# Side-chain swaps in a nanobody against a DUF424 protein

The target was a DUF424 family protein from a Candidatus Woesearchaeota archaeon.

Target sequence: MNFIVAQKQGPHGIILIVTDKDLIGHLFSEGNKQLDLTKEFYHGEEKNKEQVKSILGQAQHLHVTGKHAVALGIEQNLIDPKRILWVQQVPHAEVVME

Starting nanobody, numbered sequentially along the chain: QVQLQESGGGLVQAGGSLRLSCAASGNTSSINAMGWYRQAPGKERELVAGIKSDGSTKYADSVKGRFTISRDNAKNTVYLQMNSLKPEDTAVYYCAVSSSPFDSWDIGFLYWGQGTQVTVSS

A model of the two together, with the target as the first chain:
């Protein structure tokens, strides 16, 4: 599984955005919840799992979206499973690493 | 989960005023940004006004000087004072909040209210 990875400057340092590739360009909505992956915020470079693992821990802020991206964040002990947000079976987590 | 309840919509003559309210309930400790969007028939939903946790605001150009957004953090409530209303302001107005730890409108996870109709007659 490949990911789309973006890196941006944020108020607390580098924001790393990791999204399952097949989710990019889709809007997910369920009840009153929305996750909009059509936004330019999520545009980035394609990377494989090993490439993502090598950079994931360097971020001060992390956005992970999709079952594979979130699972990788959990595997690396960066994501609390109890704080995952779900819409249409798509998991999403946002973490500040301070 | 966060739930949003809008109130304050209705029918008003051009030049009139309305005040919208949106109360958030549930896990509100994670709310950082709050705002109002609107959608007229046949048009896409657009941001009208937003307010961040630091108090900074953003307005659509079409409403600047006429609309004022404010929030009461103790009540988890956002307000939109709409003055000098025009027929083109007619739309369903939706409250939205972000649960993101960043104060940003562009980060994609949002909670939406059910909407309140505003109709401005000429």
């Amino acid at each position: 599984m490949n990911f789309i990875v973006a890196q941006k400057q944020g108020p607390h340092g580098i924001i790393l955005i990791v999204t399952d590739k097949d989710l990019i360009g889709h809007l997910f909505s369920e009840g009153n919840k929305q996750l909009d992956l059509t936004k330019e915020f999520y545009h980035g470079e394609e990377k494989n799992k090993e490439q993502v693992k090598s950079i994931l821990g360097q971020a001060q802020h992390l956005h992970v979206t999709g079952k594979h991206a979130v699972a990788l964040g959990i595997e690396q002990n960066l994501i609390d499973p109890k704080r995952i947000l779900w819409v249409q079976q798509v998991p999403h987590a946002e973490v500040v690493m301070e | 989960q966060v739930q949003l309840q809008e109130s304050g919509g209705g029918l008003v003559q051009a030049g009139g005023s309305l005040r919208l309210s949106c109360a958030a309930s549930g896990n509100t400790s994670s709310i950082n940004a709050m705002g109002w969007y609107r959608q007229a028939p046949g048009k896409e939903r657009e941001l009208v006004a937003g307010i961040k946790s630091d108090g900074s605001t953003k307005y659509a150009d079409s409403v600047k000087g006429r609309f004022t957004i404010s929030r009461d953090n103790a009540k988890n409530t956002v307000y939109l004072q709409m003055n000098s209303l025009k027929p083109e302001d007619t739309a369903v107005y939706y409250c939205a909040v972000s649960s993101s730890p960043f104060d940003s409108w562009d980060i994609g996870f949002l909670y939406w209210g059910q909407g309140t109709q505003v109709t401005v007659s000429s």

Nothing here was measured: every structure and every effect on binding is a prediction.

## The far end of CDR3 and positions 100 and 101

Round 1 swapped the binder's Leu110 to Gln and Tyr111 to Trp, which left its predicted hold about as it was. Gln110 kept the backbone hydrogen bond to target Gln34, and both new side chains packed against target Leu85. However, binder Phe109 lost contact with target Lys33 and Leu85, so gains and losses may have cancelled. The starting sequence remained the best design so far.

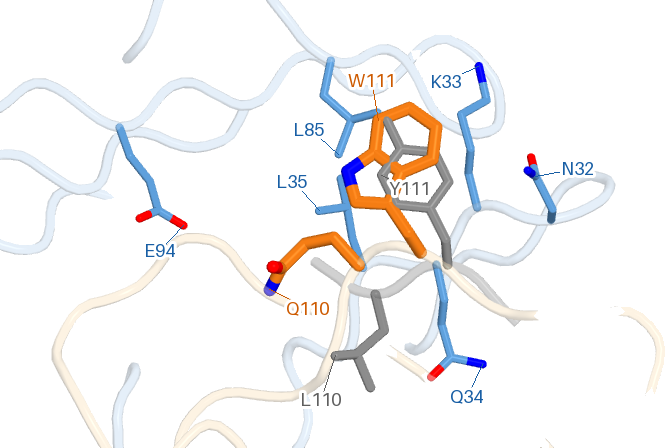
Leu110 to Gln and Tyr111 to Trp near target Lys33, Gln34 and Leu85, with old side chains gray, new ones orange and target residues blue. Each close-up shows one of several predicted models, with close polar atoms joined by dashes; the text goes by what most predictions agree on, which may be fewer bonds.

Round 2 set Ser100 to Arg plus Tyr111 to Lys against that design, and modelled binding was far inferior. Ser100 had hydrogen-bonded to target Glu94, and Tyr111 had rested on target Lys33. The variant could not be placed reliably. Arginine may have been too bulky, or lysine repelled by Lys33.

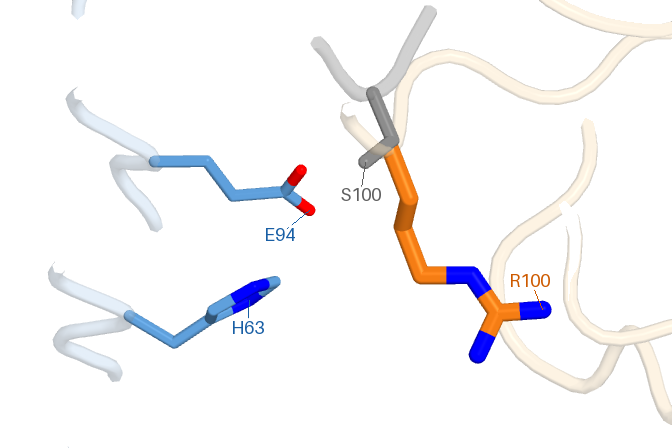
Ser100 to Arg, overlaid on the earlier pose, beside target His63 and Glu94.

In round 3, Pro101 to Arg with Leu110 to Gly gave predicted parity and was not kept. Proline had packed on target Glu94, whereas arginine made a backbone hydrogen bond to it and lay against target Val96. Gly110 still bonded to target Gln34, as that link needs no side chain.

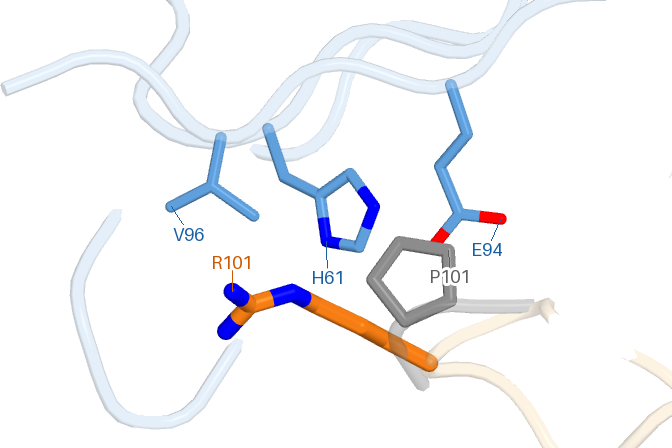
Pro101 to Arg near target His61, Glu94 and Val96.

## CDR3 around Phe109

Round 4 introduced Phe109 to His, which was expected to weaken binding. Phenylalanine had nestled among target Lys33, Leu35, Leu85, Val87 and His92, a largely greasy patch. No dependable pose emerged for histidine, whose smaller, more polar ring probably suited that patch less well.

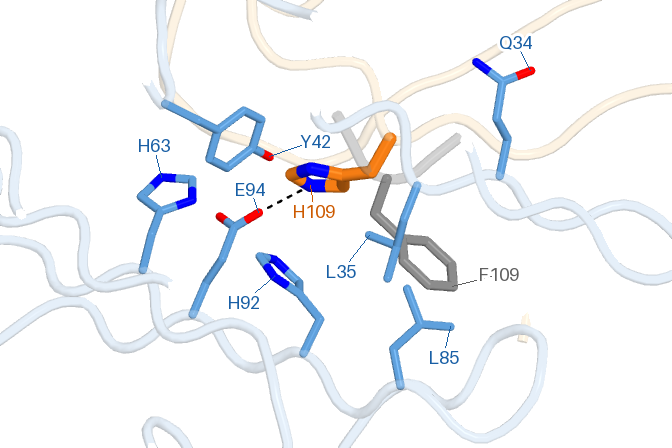
Phe109 to His among target Leu35, Leu85 and His92.

Round 5, Tyr111 to His, left the computed hold looser, and the binder's placement became uncertain. Tyrosine's broad ring may have covered the hydrocarbon stem of target Lys33 better than histidine could.

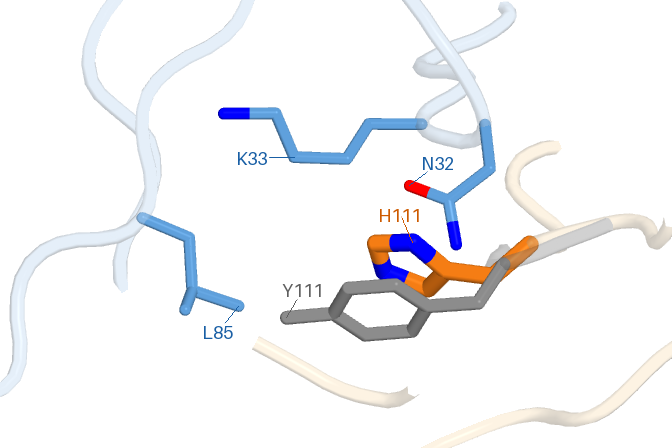
Tyr111 to His, overlaid on the earlier pose, near target Asn32, Lys33 and Leu85.

Round 6 combined Ser100 to Tyr, Ile107 to Leu and Phe109 to Ser, and predicted binding was far inferior to the best design so far. The original residues had bonded to target Glu94, packed on target Phe41 and filled the greasy patch, respectively. With all three changed and no trustworthy pose, the blame could not be apportioned.

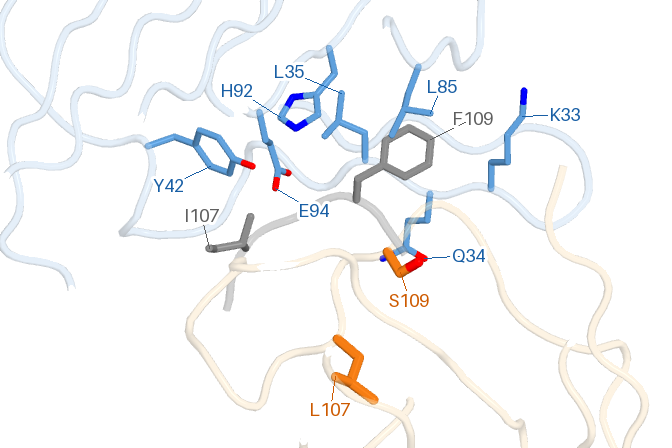
Phe109 to Ser and Ile107 to Leu, overlaid on the earlier pose, with target Leu35, Tyr42 and Leu85.

In round 7, Gly108 to Ala brought a loss of predicted affinity. The glycine backbone had hydrogen-bonded to target Asp36 and Tyr42, while the alanine variant's pose was unresolved. A methyl group may have crowded this close approach or disfavored a backbone shape that glycine adopts easily.

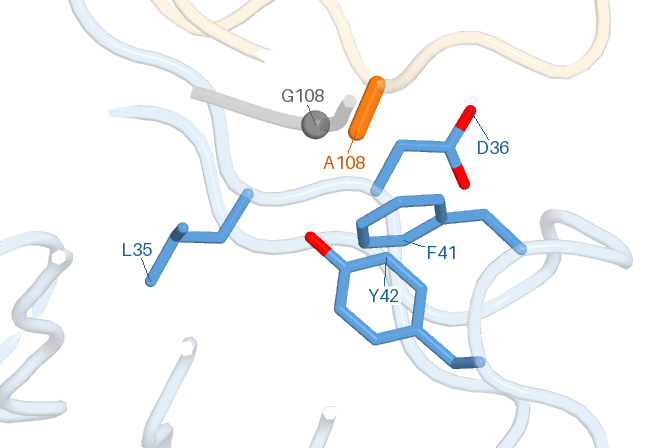
Gly108 to Ala near target Asp36, Phe41 and Tyr42.

Round 8 made the Phe109 to Ser swap alone, and binding was expected to be weaker. Again the model found no convincing arrangement. Like histidine, small polar serine was presumably a poor substitute against target Leu35, Leu85 and Val87.

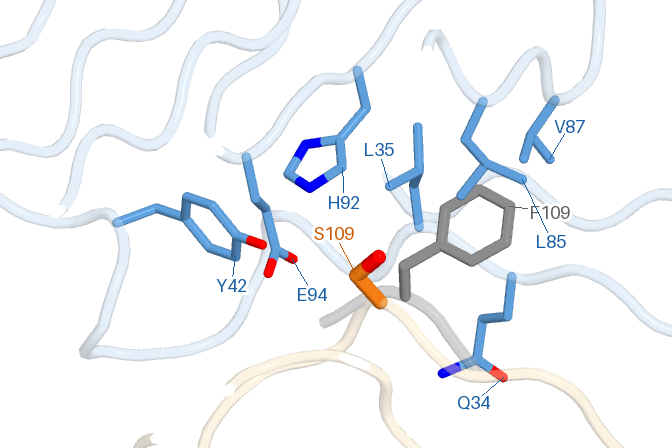
Phe109 to Ser facing target Leu35, Leu85 and Val87.

Round 9 paired Pro101 to Gly with Phe109 to Ser, leaving the predicted hold much looser and the pose in doubt. The drop exceeded that for Ser109 alone, which suggested that glycine added a cost, perhaps by giving up proline's stiffness and its packing on target Glu94. None of these variants displaced the starting design.

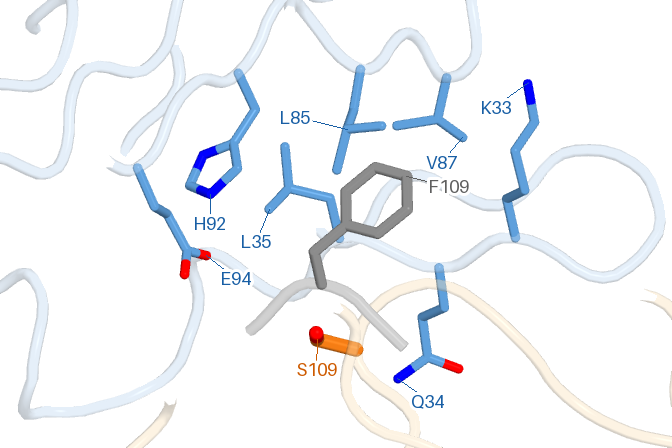
Phe109 to Ser, overlaid on the earlier pose, with target Leu35, Val87 and His92.

## Both flanks of CDR3, and CDR2

Round 10 set Pro101 to Tyr plus Leu110 to His against the starting design, and modelled binding was far superior. Tyr101 spread over target His61 and Val96 and made a backbone hydrogen bond to target Glu94. His110 retained the bond to target Gln34 and added packing on target Leu85, which binder Phe109 relinquished. The backbone bond to target Tyr42 also passed from binder Gly108 to Ile107.

Rings on both flanks plausibly covered more of the target's strands, though neither swap was tested alone. This became the best design so far.

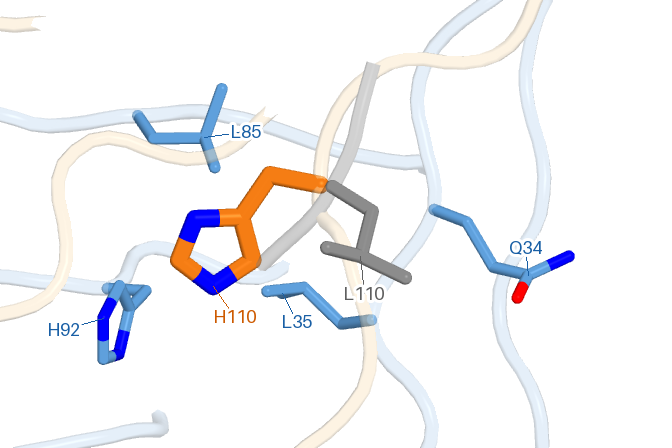
Leu110 to His beside target Gln34, Leu35 and Leu85.

In round 11, Asp54 to Gly, Trp105 to Phe and Phe109 to Met together gave a predicted affinity gain, and all three were carried forward. The contacts did not explain it. Position 54, in CDR2, had no steady contact either way, and position 105 lost a faint touch on target Lys39. In these models, position 109 was away from its original patch and only grazed target Gln34, as either phenylalanine or methionine.

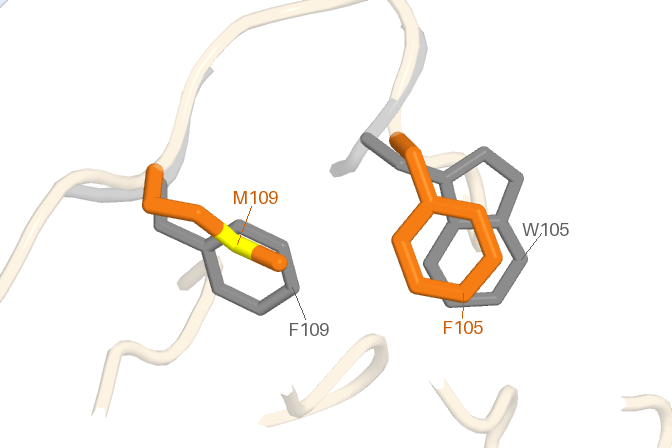
Phe109 to Met and Trp105 to Phe, with no target residue close enough to draw.

Round 12 introduced Met109 to Thr, which was expected to make binding much weaker, so methionine stayed. Both residues merely brushed target Gln34, leaving no contact change to account for the drop. Short, branched threonine may have altered the loop's shape, and it fitted the poor showing of polar residues here.

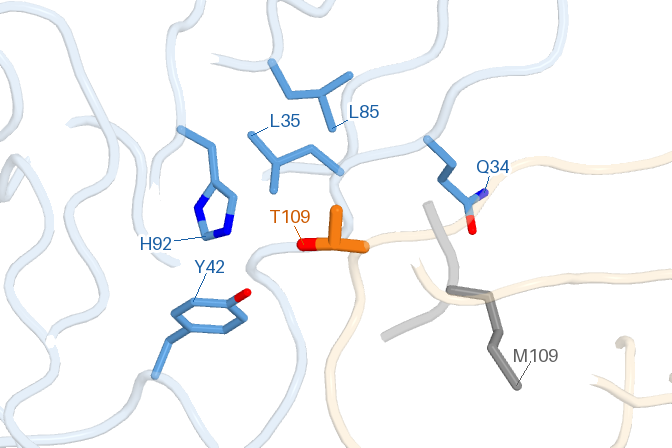
Met109 to Thr, with the old binder overlaid on the new pose, near target Gln34, Leu35 and Leu85.

Round 13, Ser99 to Leu, left the computed hold tighter and gave a new best design so far. Neither residue touched the target consistently, but binder Phe102 gained packing on target Gly10 and Pro11. Leucine probably acted indirectly, by shaping CDR3 so that this ring reached the target's loop.

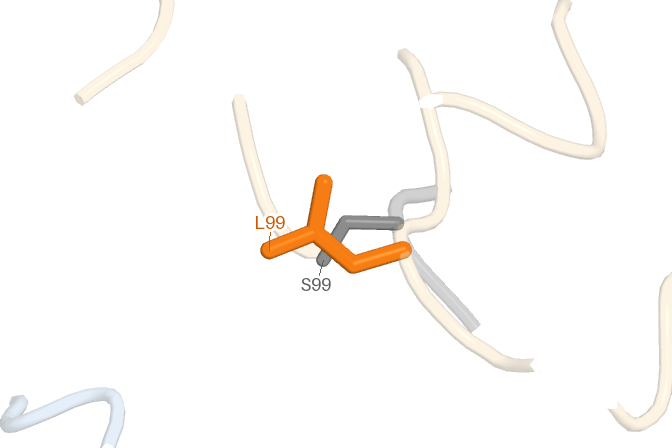
Ser99 to Leu, with no target residue close enough to draw.

## CDR3 facing Arg83, Glu94 and Phe41

Round 14 compared Ser100 to Asp plus Asp106 to Ser with that design, and predicted binding was inferior. Asp100 packed on target His63, His92 and Glu94 and hydrogen-bonded to His92, while binder Asp103 gained a salt bridge to target Lys8. But serine's hydrogen bond to Glu94 gave way to two neighboring negative charges, and binder Tyr101 and Phe102 lost packing. Those costs may have outweighed the new contacts. Position 106 only skimmed target Lys39 and Phe41 either way.

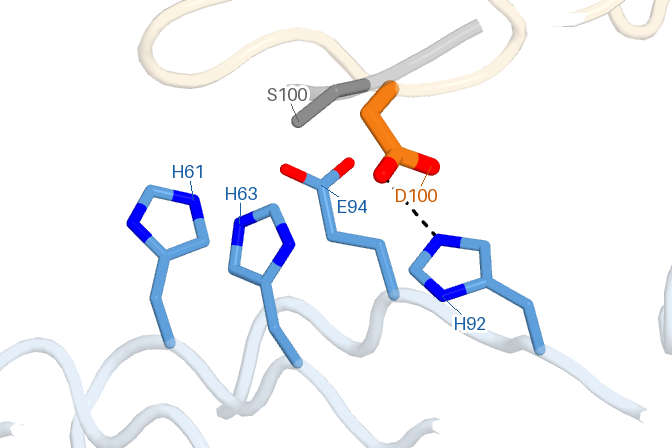
Ser100 to Asp among target His63, His92 and Glu94.

In round 15, Tyr101 to Arg with His110 to Pro meant a large loss of predicted affinity. Tyrosine had hydrogen-bonded to target Arg83 and Glu94 and packed on Glu94 and Val96, and arginine kept only the Val96 contact. Pro110 held the backbone bond to target Gln34 but lost target Leu85. Binder Phe102 also shifted from target Gly10 and Pro11 to His61 and His63.

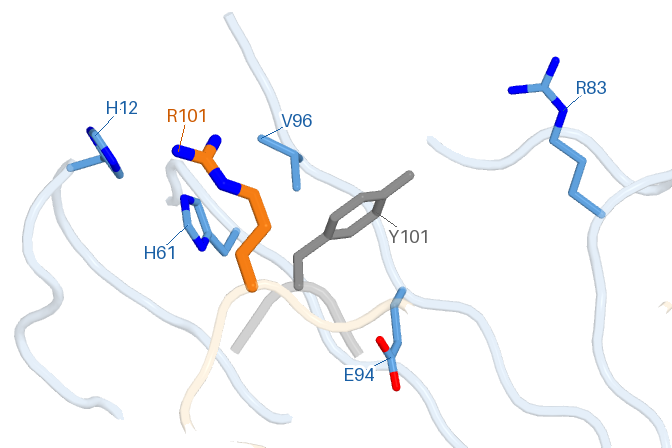
Tyr101 to Arg near target Arg83, Glu94 and Val96.

Round 16 added Tyr101 to Arg and Met109 to Phe to the best design so far, and binding was expected to be much weaker. This time Arg101 preserved the contacts with target Glu94 and Val96, but the hydrogen bond to target Arg83 was again missing. Phe109 scarcely reached target Gln34, and binder Phe102 again left the Gly10 loop. Either swap could have been responsible.

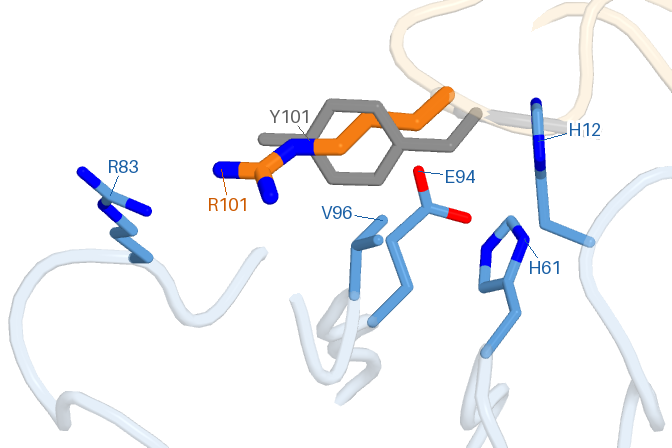
Tyr101 to Arg with target His61, Arg83, Glu94 and Val96.

Round 17 combined Asp106 to Glu, Met109 to Phe and His110 to Gly, leaving the modelled hold much looser. Glu106 stayed peripheral. Phe109 returned to target Leu35, Leu85, Val87 and His92, and binder Gly108 bonded to target Asp36 again. Meanwhile, binder residues 110 and 111 lost target Leu85, and Phe102 lost target Gly10. Refilling the original patch apparently could not compensate.

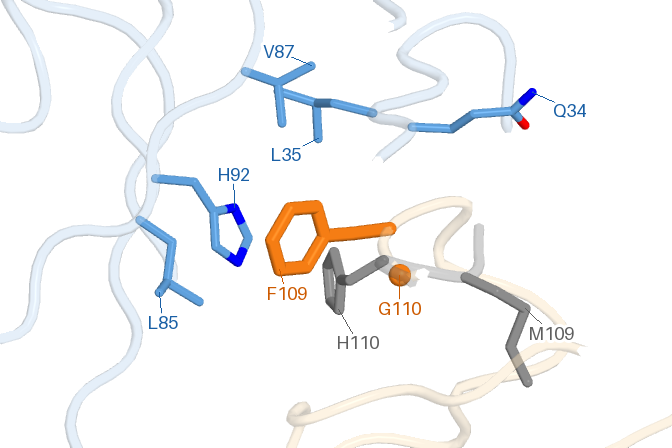
His110 to Gly and Met109 to Phe near target Leu35, Leu85, Val87 and His92.

Round 18 set Tyr101 to Arg, Met109 to Phe and His110 to Gly against the best design so far, and predicted binding was far inferior. Positions 109 and 110 behaved as in round 17, while Arg101 put a positive charge close to target Arg83, where tyrosine had made a hydrogen bond. Arg101 and Gly110 had been tolerated in round 3, but there they replaced proline and leucine, which probably contributed less than the two rings.

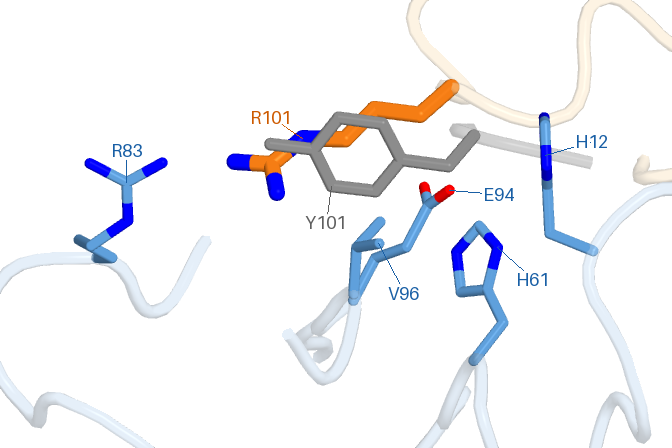
Tyr101 to Arg beside target Arg83 and Glu94.

In round 19, Asp106 to Val produced a large predicted affinity loss and was dropped. Valine packed on target Phe41, which aspartate had hardly touched. However, binder Ile107 lost its backbone bond to target Tyr42, and binder Phe102 left target Gly10 and Pro11. One new greasy contact seemed to have pulled the loop out of a better arrangement.

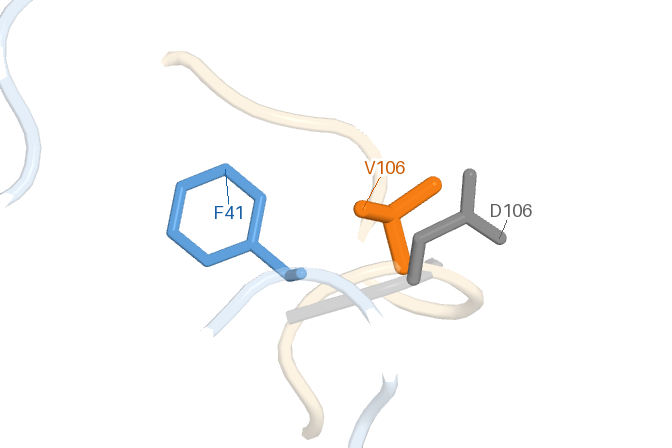
Asp106 to Val next to target Phe41.

## The whole interface

The best design overall came from round 13 and was predicted to bind far better than the start, in a confidently modelled pose. It carried Asp54 to Gly, Ser99 to Leu, Pro101 to Tyr, Trp105 to Phe, Phe109 to Met and Leu110 to His.

Final sequence: QVQLQESGGGLVQAGGSLRLSCAASGNTSSINAMGWYRQAPGKERELVAGIKSGGSTKYADSVKGRFTISRDNAKNTVYLQMNSLKPEDTAVYYCAVSLSYFDSFDIGMHYWGQGTQVTVSS

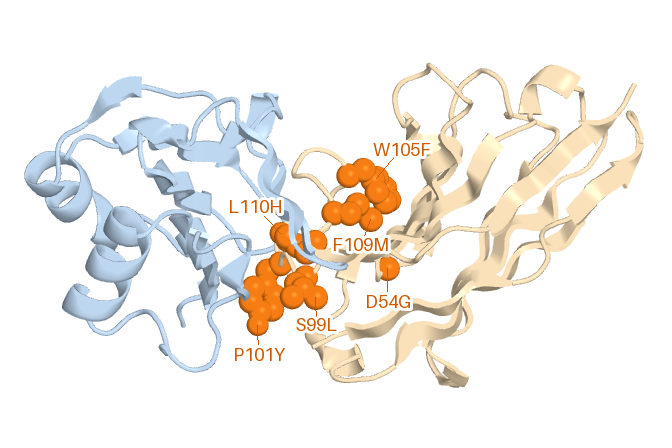
The final complex, with the target pale blue, the binder pale orange and side chains that differ from the start as orange spheres.

The predictions favored a binder that paired its backbone with target Asn32 and Gln34 through Trp112 and His110, supported by framework Val2 and Arg45. Around that pairing they favored rings: His110 and Tyr111 over target Leu85, Tyr101 against target Arg83, Glu94 and Val96, and Phe102 against target Gly10, Pro11, Ile15 and Phe41. Small, neutral Ser100 suited target Glu94, and hydrophobic Ile107 suited target Phe41.

They also favored binder residues that probably shaped the loop, namely Leu99, Asp106, Gly108 and a sizeable nonpolar residue at 109. They disfavored polar residues at 109, alanine at 108, valine at 106 and histidine at 111. Less certainly, since those swaps came in groups, they disfavored like charges beside target Glu94, Arg83 or Lys33. Above all, the predictions favored keeping the existing contacts together over adding one that displaced its neighbors.